# A Nanobody on the Helical Face of an Isomerase

The surface covered by this nanobody consisted of two helices and a short loop of 5-carboxymethyl-2-hydroxymuconate isomerase from Rhodospirillales. Each helix offered acidic side chains interspersed with small or nonpolar ones.

Target sequence: MPHCIVEYAAPLQNQINVSSLVDDLFSGMVDTGLFDPTTIKVRAVPSDHFKTGSDKQLYIHTTVKLLPGRSSQQKETLGQALMDIKAQALAGAAMLSVEVVDLSDAYFK

Starting nanobody: QLQLVESGGGLVQAGGSMRLSCAASRNTLSMIIGWHRQAPGKQRELVAKILLKETDYADSVKGRFTISRDNTKNTVYLQMNSLKVEDTAVYYCAAEKIAGPFAYWGQGTQVTVSS

This is the structural model for those sequences.
């Protein structure tokens, strides 16, 4: 039941196709084999108000929340794969980050 | 659905070089991409594989073969240098999920090394 949440500086939508990035992240998560594809959820949320430590630097941060049980190596490989997908899509337009975390015990669906 | 198409095979003299290409129908950045080969009467063997930036090679090809990836073309390459007659085989491209045994296979490309 993984959730992939892409938070991006809103001006990025003028430089990249955000819908295509969502599709590529979804396909990347399918390709790992870690998840039932029917349960994957990816969304992108613009930040209209933001500040970073670097002047005029845009950012895009992605959080994957997944059920416990994957190894640290599996989560690291997933995170790096999503970083590479983002790097290809962004082509240097923004600072990139990805975090992979376990969902808490209080997860209801 | 993922489709893989190999190209670049053919006839080459021993000591020569050749580059194989594996074109994927979509990006495979979350997958293990490997080159396998099968000589007549032998079992298919892994030659080289790449996952993200990590590479691994069979002992018989280390130092002679290099696997690489061009993410902009959804293509993985196998550069084969210092070719030997023993390298003669059908070379197959394969893609595997990191958390499963599934593989997608190309149709193969013949490499023939003449003495």

Residues are numbered sequentially along each chain, not by an antibody convention. At the outset, the binder's CDR1 spanned both helices, meeting target G28 and D31 on one and D84 and I85 on the other. CDR2 lay against target Q80 and A81, while CDR3 followed D31 through L34 into the loop. All structures were computed, and every binding outcome is a prediction drawn from a modelled interface rather than a measurement.

## 1. Mutant S30R

S30R appeared to impair predicted binding severely. Binder S30 had rested against target G28 and D31, hydrogen-bonding to the G28 backbone; with arginine, no reliable pose emerged. So close an approach to the helix probably left no room for a long side chain. The starting design remained the current lead.

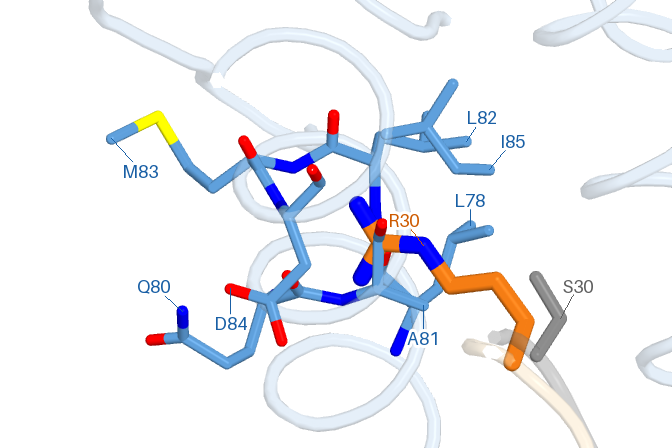
S30R is overlaid on the earlier pose, with the old side chain gray, the new one orange and target residues, including Q80, A81, D84 and I85, blue. Only one of the repeated predictions is pictured each time, with dashes for its possible hydrogen bonds; the description keeps to bonds found in a majority of the models.

## 2. Mutant L51S

In the L51S mutant, predicted binding was weaker than in the current lead. Binder L51 had only grazed target T77, yet serine left the placement of the nanobody uncertain. The leucine may have supported the shape of CDR2, and it was retained.

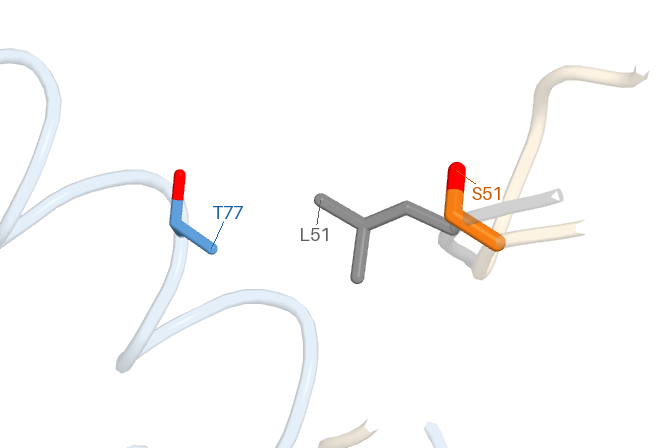
L51S is shown beside target T77.

## 3. Mutant L29I

Grafting L29I onto the current lead improved its modelled grip. Both isomers packed against target D84 and I85, and binder A99 lost a contact with target G33, so the contacts did not explain the gain. Isoleucine, which branches nearer the backbone, may have fitted the helix more closely. The mutation was carried forward.

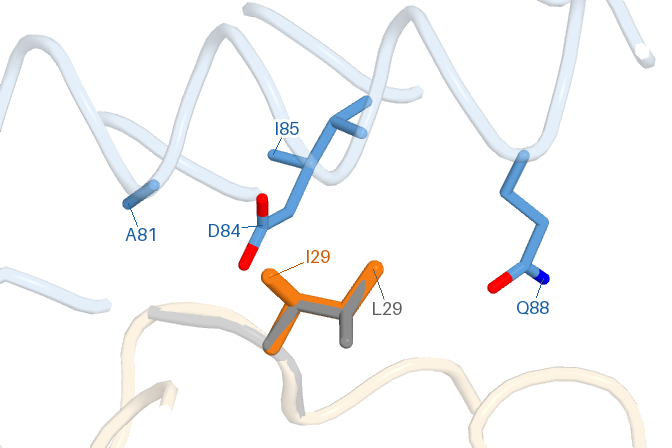
L29I is shown with target A81, D84, I85 and Q88.

## 4. Mutant K53R

Carrying K53R, the nanobody was predicted to bind more strongly than the current lead. The CDR2 lysine had no steady partner, whereas arginine formed a salt bridge with target D84. Its longer reach and broad guanidinium group probably suited the carboxylate. This mutant became the current lead.

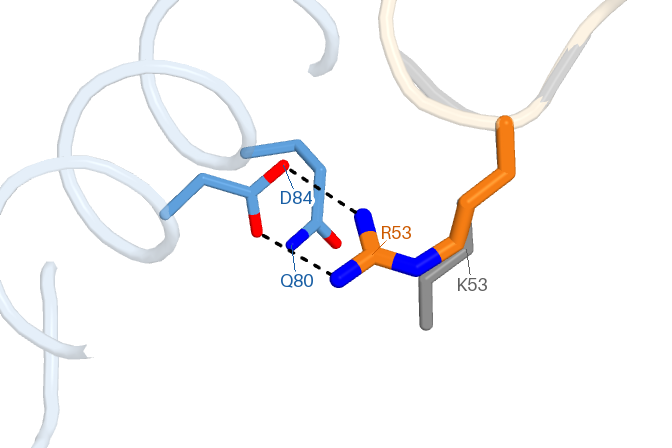
K53R is shown with target Q80 and D84.

## 5. Mutant S30A

S30A appeared to have essentially no effect on computed binding. Alanine still lay against target G28 but gave up the hydrogen bond to its backbone and the contact with D31. Small size therefore seemed to matter more than the hydroxyl. The current lead kept serine.

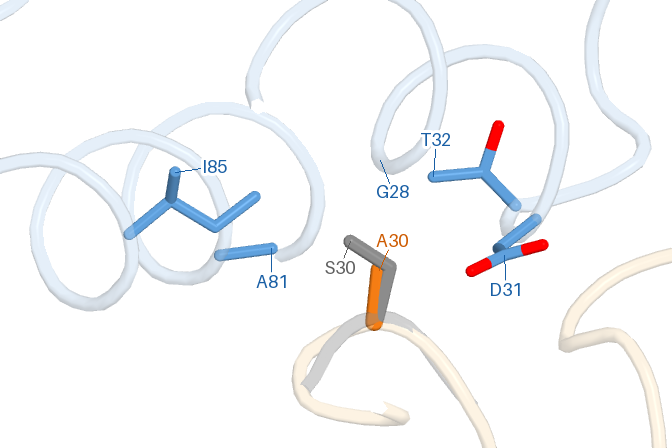
S30A is shown among target G28, D31, T32, A81 and I85.

## 6. Mutant I29L

In the I29L revertant, the modelled association was weaker than in the current lead. Target D84 and I85 remained the partners, again suggesting a preference of shape between two side chains of equal size. Isoleucine stayed.

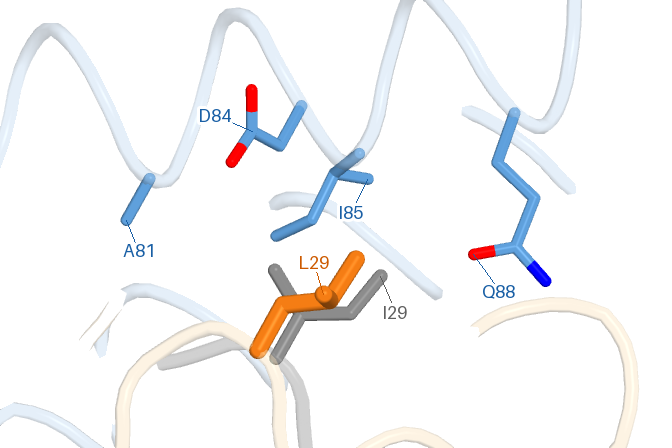
I29L is shown with target A81, D84, I85 and Q88.

## 7. Mutant I29V, S30A, A99Y

Introducing I29V, S30A and A99Y together tightened the predicted grip. Binder V29 still met target D84 and I85, while A30 touched only G28. Binder Y99 preserved the backbone hydrogen bond to target T32 and the packing against L34, and exchanged G33 for Q74. Binder I98 also gained a backbone hydrogen bond to target D31. This comparison alone could not apportion the credit, and all three mutations entered the current lead.

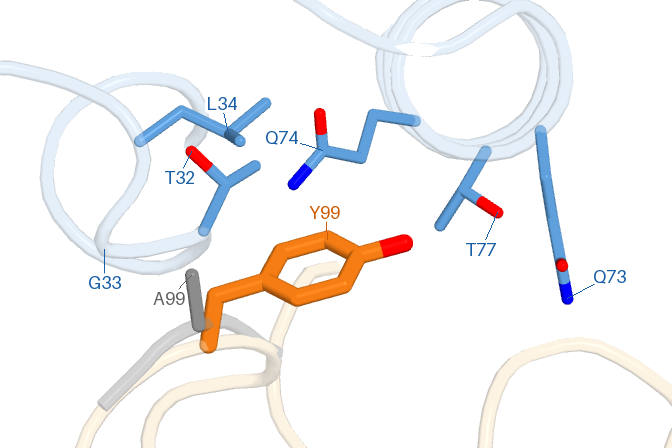
A99Y is shown with target T32, G33, L34, Q73, Q74 and T77.

## 8. Mutant M31L, E96A, I98L

Carrying M31L, E96A and I98L, the nanobody was expected to be a weaker binder. Its L31 still touched target D31, and position 96 had no lasting contact in either form. Binder L98 packed against target T32 and T77 but lacked the backbone bond to D31. Binder Y99 also lost its backbone bond to T32, and V29 its contact with D84. Disturbed CDR3 pairing was a plausible cause, and the set was discarded.

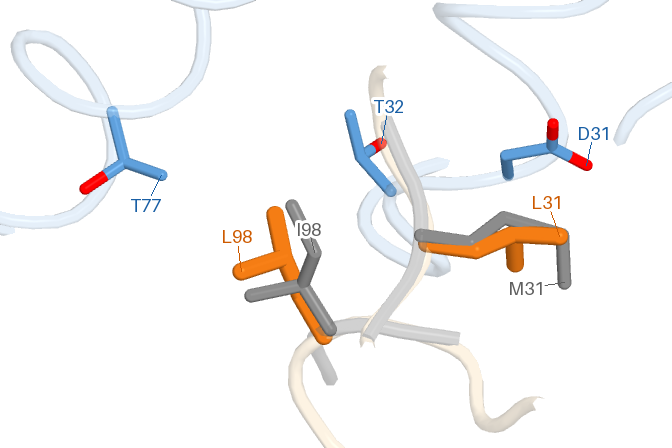
I98L and M31L are shown with target D31, T32 and T77.

## 9. Mutant Y99L

Y99L appeared to weaken predicted binding greatly. Leucine kept the interactions with target T32 and L34 but did not reach Q74. Binder I98 lost its bond to target D31 and its contact with T77, which binder L52 now touched, and V29 parted from target D84. The larger aromatic side chain, which stayed, may have seated the whole loop.

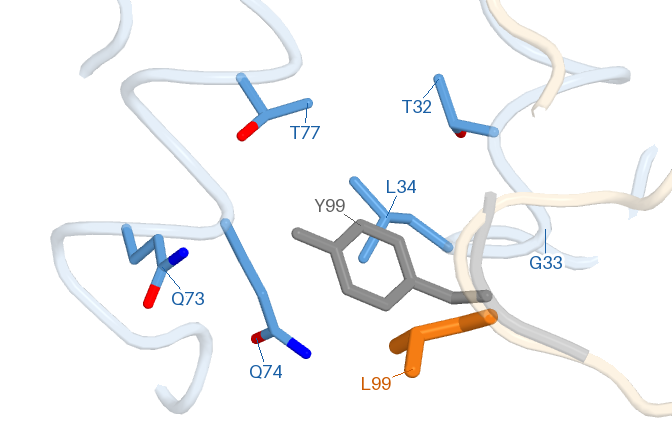
Y99L is shown with target residues including T32, L34 and Q74.

## 10. Mutant R26S

In the R26S mutant, computed binding was far weaker than in the current lead. Binder R26 had formed a salt bridge with target D31, and without it the complex could not be modelled with confidence. Short, neutral serine presumably could not anchor CDR1 in the same way. Arginine was kept.

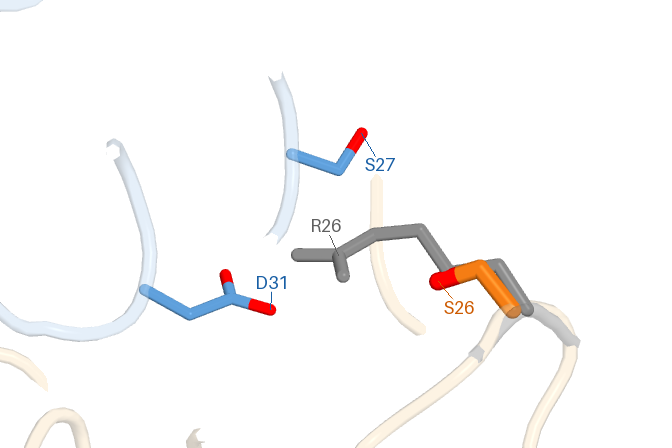
R26S is overlaid on the earlier pose beside target S27 and D31.

## 11. Mutant A30K, K97I, I98Y

Grafting A30K, K97I and I98Y onto the current lead sharply loosened its predicted grip. Binder A30 had met target G28, K97 had met D31 and G33, and I98 had engaged D31, T32 and T77. No dependable pose remained. Crowding or the removal of a positive charge near D31 could have contributed, but the effects were inseparable, and none of the mutations was kept.

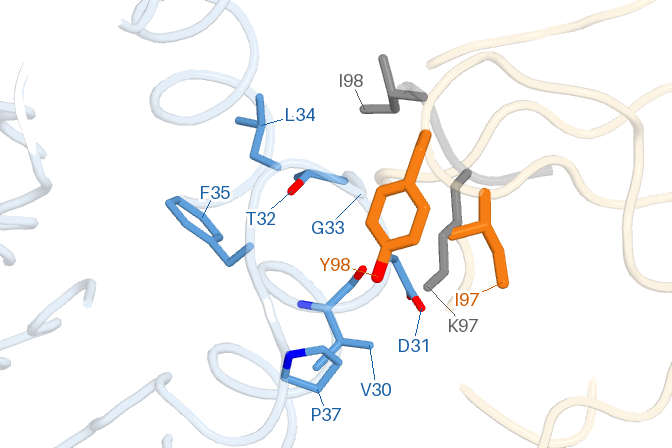
I98Y and K97I are overlaid on the earlier pose along target V30 through F35 and P37.

## 12. Mutant Y99P

With Y99P, the nanobody was predicted to be a much weaker binder, and its position became uncertain. Binder Y99 had paired with the backbone of target T32 and lain against L34 and Q74. Proline lacks an amide hydrogen, restricts the backbone and has little reach, any of which could have upset that arrangement. The current lead stood.

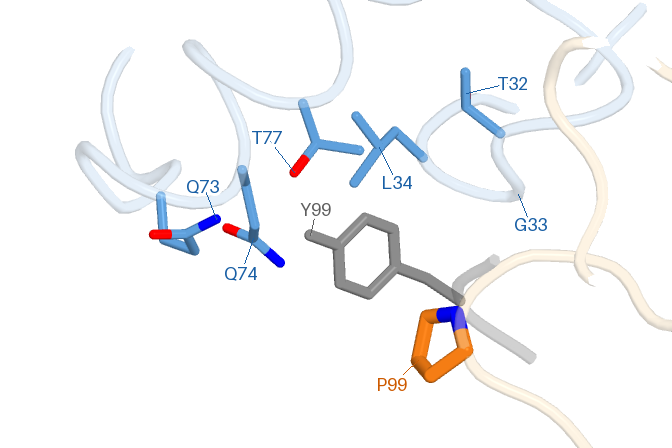
Y99P is shown with target residues including T32, L34 and Q74.

## 13. Mutant I98H

I98H appeared to impair modelled binding severely. Histidine retained target T77 but lost the packing against T32 and the backbone bond to D31. In CDR1, A30 gained a contact with target D31 while V29 lost D84. A flat, polar ring seemed a poor substitute for the branched hydrocarbon, and it was not adopted.

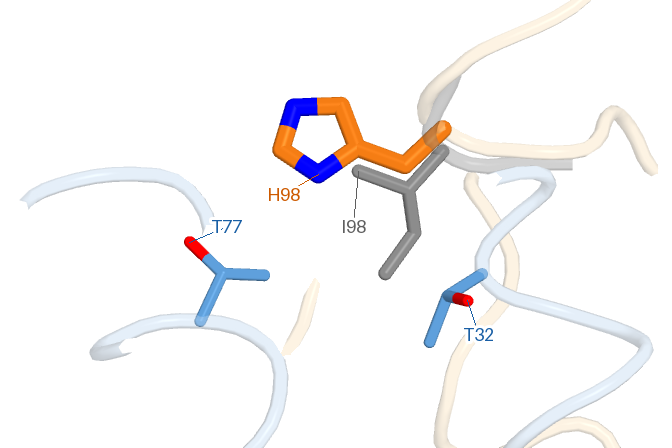
I98H is shown with target T32 and T77.

## 14. Mutant N27Y

In the N27Y mutant, predicted binding fell far below that of the current lead. Binder N27 had only brushed target D24, D31, I85 and Q88, whereas tyrosine packed against all but D31. Binder N71 and Y99 gained hydrogen bonds to target Q88 and T77, respectively, and L52 replaced V29 against D84. These mostly added contacts did not explain the loss. Asparagine stayed.

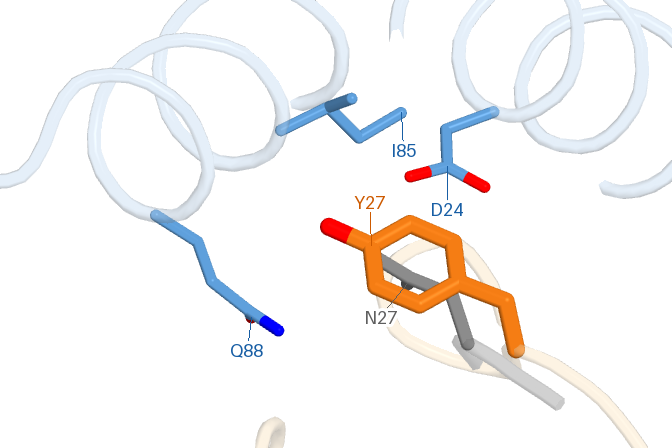
N27Y is shown with target D24, I85 and Q88.

## 15. Mutant A30P, L52F, I98Q

Adding A30P, L52F and I98Q greatly loosened the computed grip and left no trustworthy pose. Proline may have distorted CDR1 beside target G28, phenylalanine may have crowded Q80 and A81, and glutamine may have been too polar for the site at T32 and T77. No single cause could be assigned, and the current lead was unchanged.

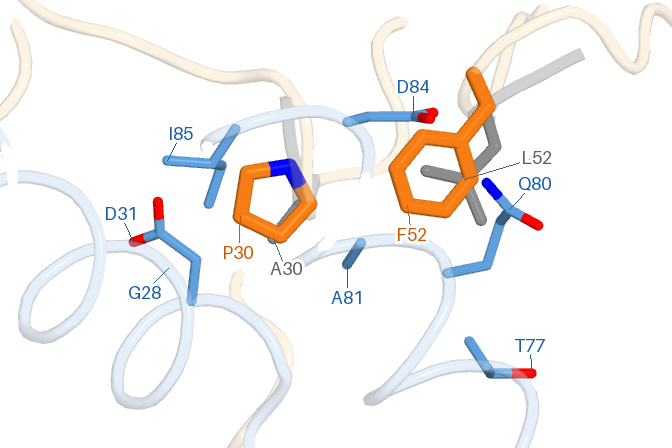
L52F and A30P are overlaid on the earlier pose near target residues including G28, D31, Q80 and A81.

## 16. Mutant R53H

Carrying R53H, the nanobody was expected to bind about as well as the current lead. Histidine replaced the salt bridge to target D84 with a hydrogen bond and added packing against Q80. Since lysine had fared worse than arginine, engaging D84 seemed more important than charge alone. Arginine remained in place.

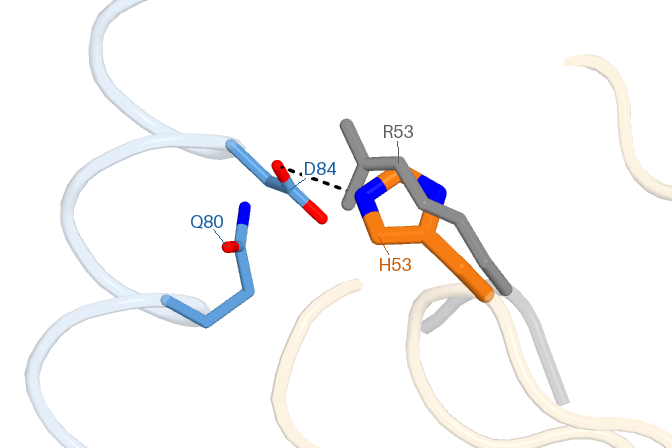
R53H is shown with target Q80 and D84.

## 17. Mutant M31H

M31H appeared to reduce predicted binding drastically. Binder M31 had lain against target D31, and the histidine mutant could not be placed reliably. A rigid, polar ring may have failed to fit where flexible methionine could. The mutation was dropped.

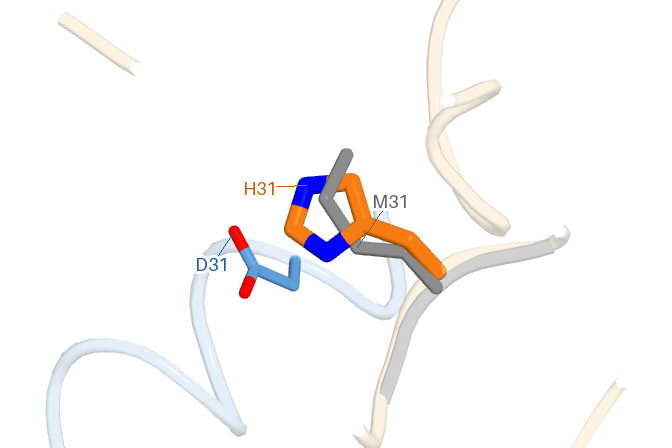
M31H is overlaid on the earlier pose beside target D31.

## 18. Mutant V29I

In the V29I mutant, modelled binding was stronger than in the current lead. The partners were still target D84 and I85, but the extra carbon probably filled the space against them more completely while preserving the branch near the backbone. This mutant became the current lead.

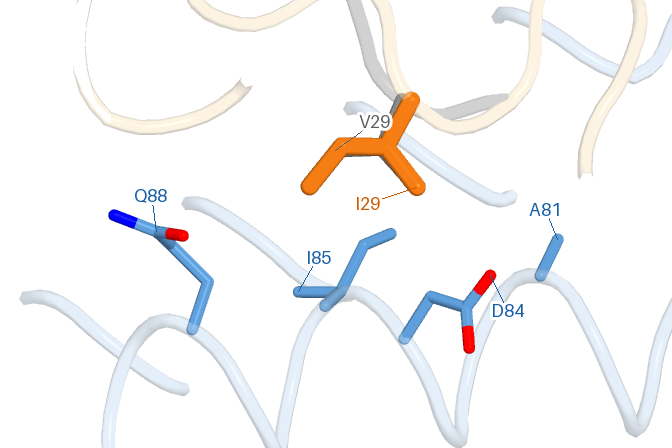
V29I is shown with target A81, D84, I85 and Q88.

## 19. Mutant I29L, L52V, Y99T

Grafting I29L, L52V and Y99T onto the current lead greatly weakened its predicted grip. Binder positions 29 and 52 kept their partners, and L51 gained packing against target T77. Binder T99 touched target G33 and L34 and hydrogen-bonded to the G33 backbone, but lost T32 and Q74. The result agreed with earlier losses at positions 29 and 99 without isolating either, and the set was rejected.

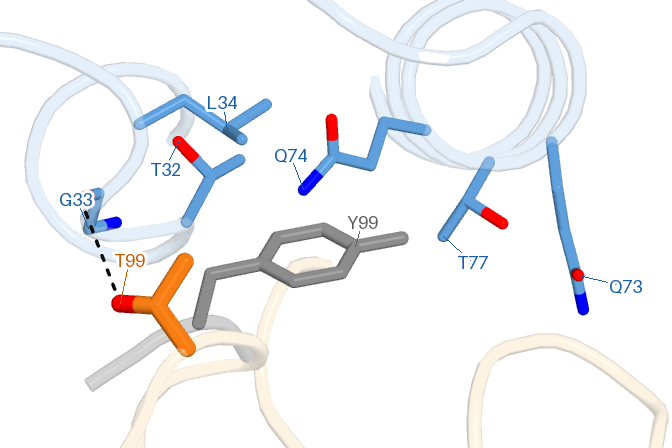
Y99T is shown with target residues including T32, G33, L34 and Q74.

## What the target asked of a binder

The best design was mutant 18, which carried L29I, S30A, K53R and A99Y. Its interface was modelled with confidence, and it was predicted to bind far better than the start.

Final sequence: QLQLVESGGGLVQAGGSMRLSCAASRNTIAMIIGWHRQAPGKQRELVAKILLRETDYADSVKGRFTISRDNTKNTVYLQMNSLKVEDTAVYYCAAEKIYGPFAYWGQGTQVTVSS

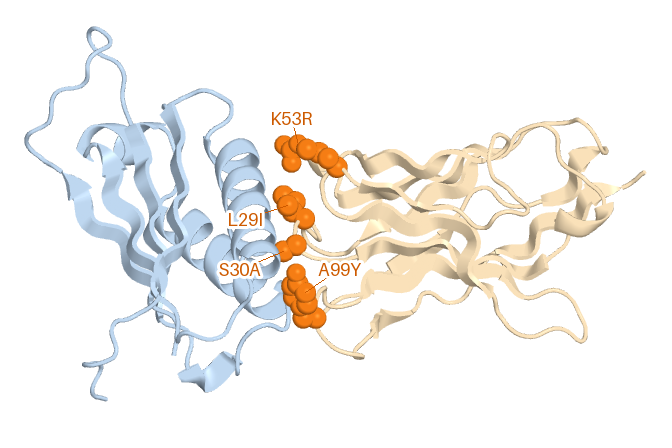
The final complex is shown with the target pale blue, the binder pale orange and the side chains that differ from the start as orange spheres.

The predictions favored a polar partner for an aspartate on each helix: binder R26 for target D31, and arginine or histidine at binder position 53 for target D84. Between these anchors, they favored isoleucine over leucine or valine at binder position 29, a small alanine or serine at 30, and methionine over histidine at 31. Binder L52 and K97 also lined the interface but were never mutated alone.

In CDR3, the predictions favored I98 and Y99, whose backbones paired with target D31 and T32 while their side chains reached T77 and Q74 on the other helix. The best design differed from mutant 5 only by A99Y, which supported a contribution from the tyrosine itself.

The changes to avoid, on the same computed evidence, were serine at binder positions 26 or 51, bulky replacements at 27 or 30, histidine at 31 or 98, and loss of the tyrosine at 99. Close fit and intact backbone pairing appeared to count for more than simply adding contacts.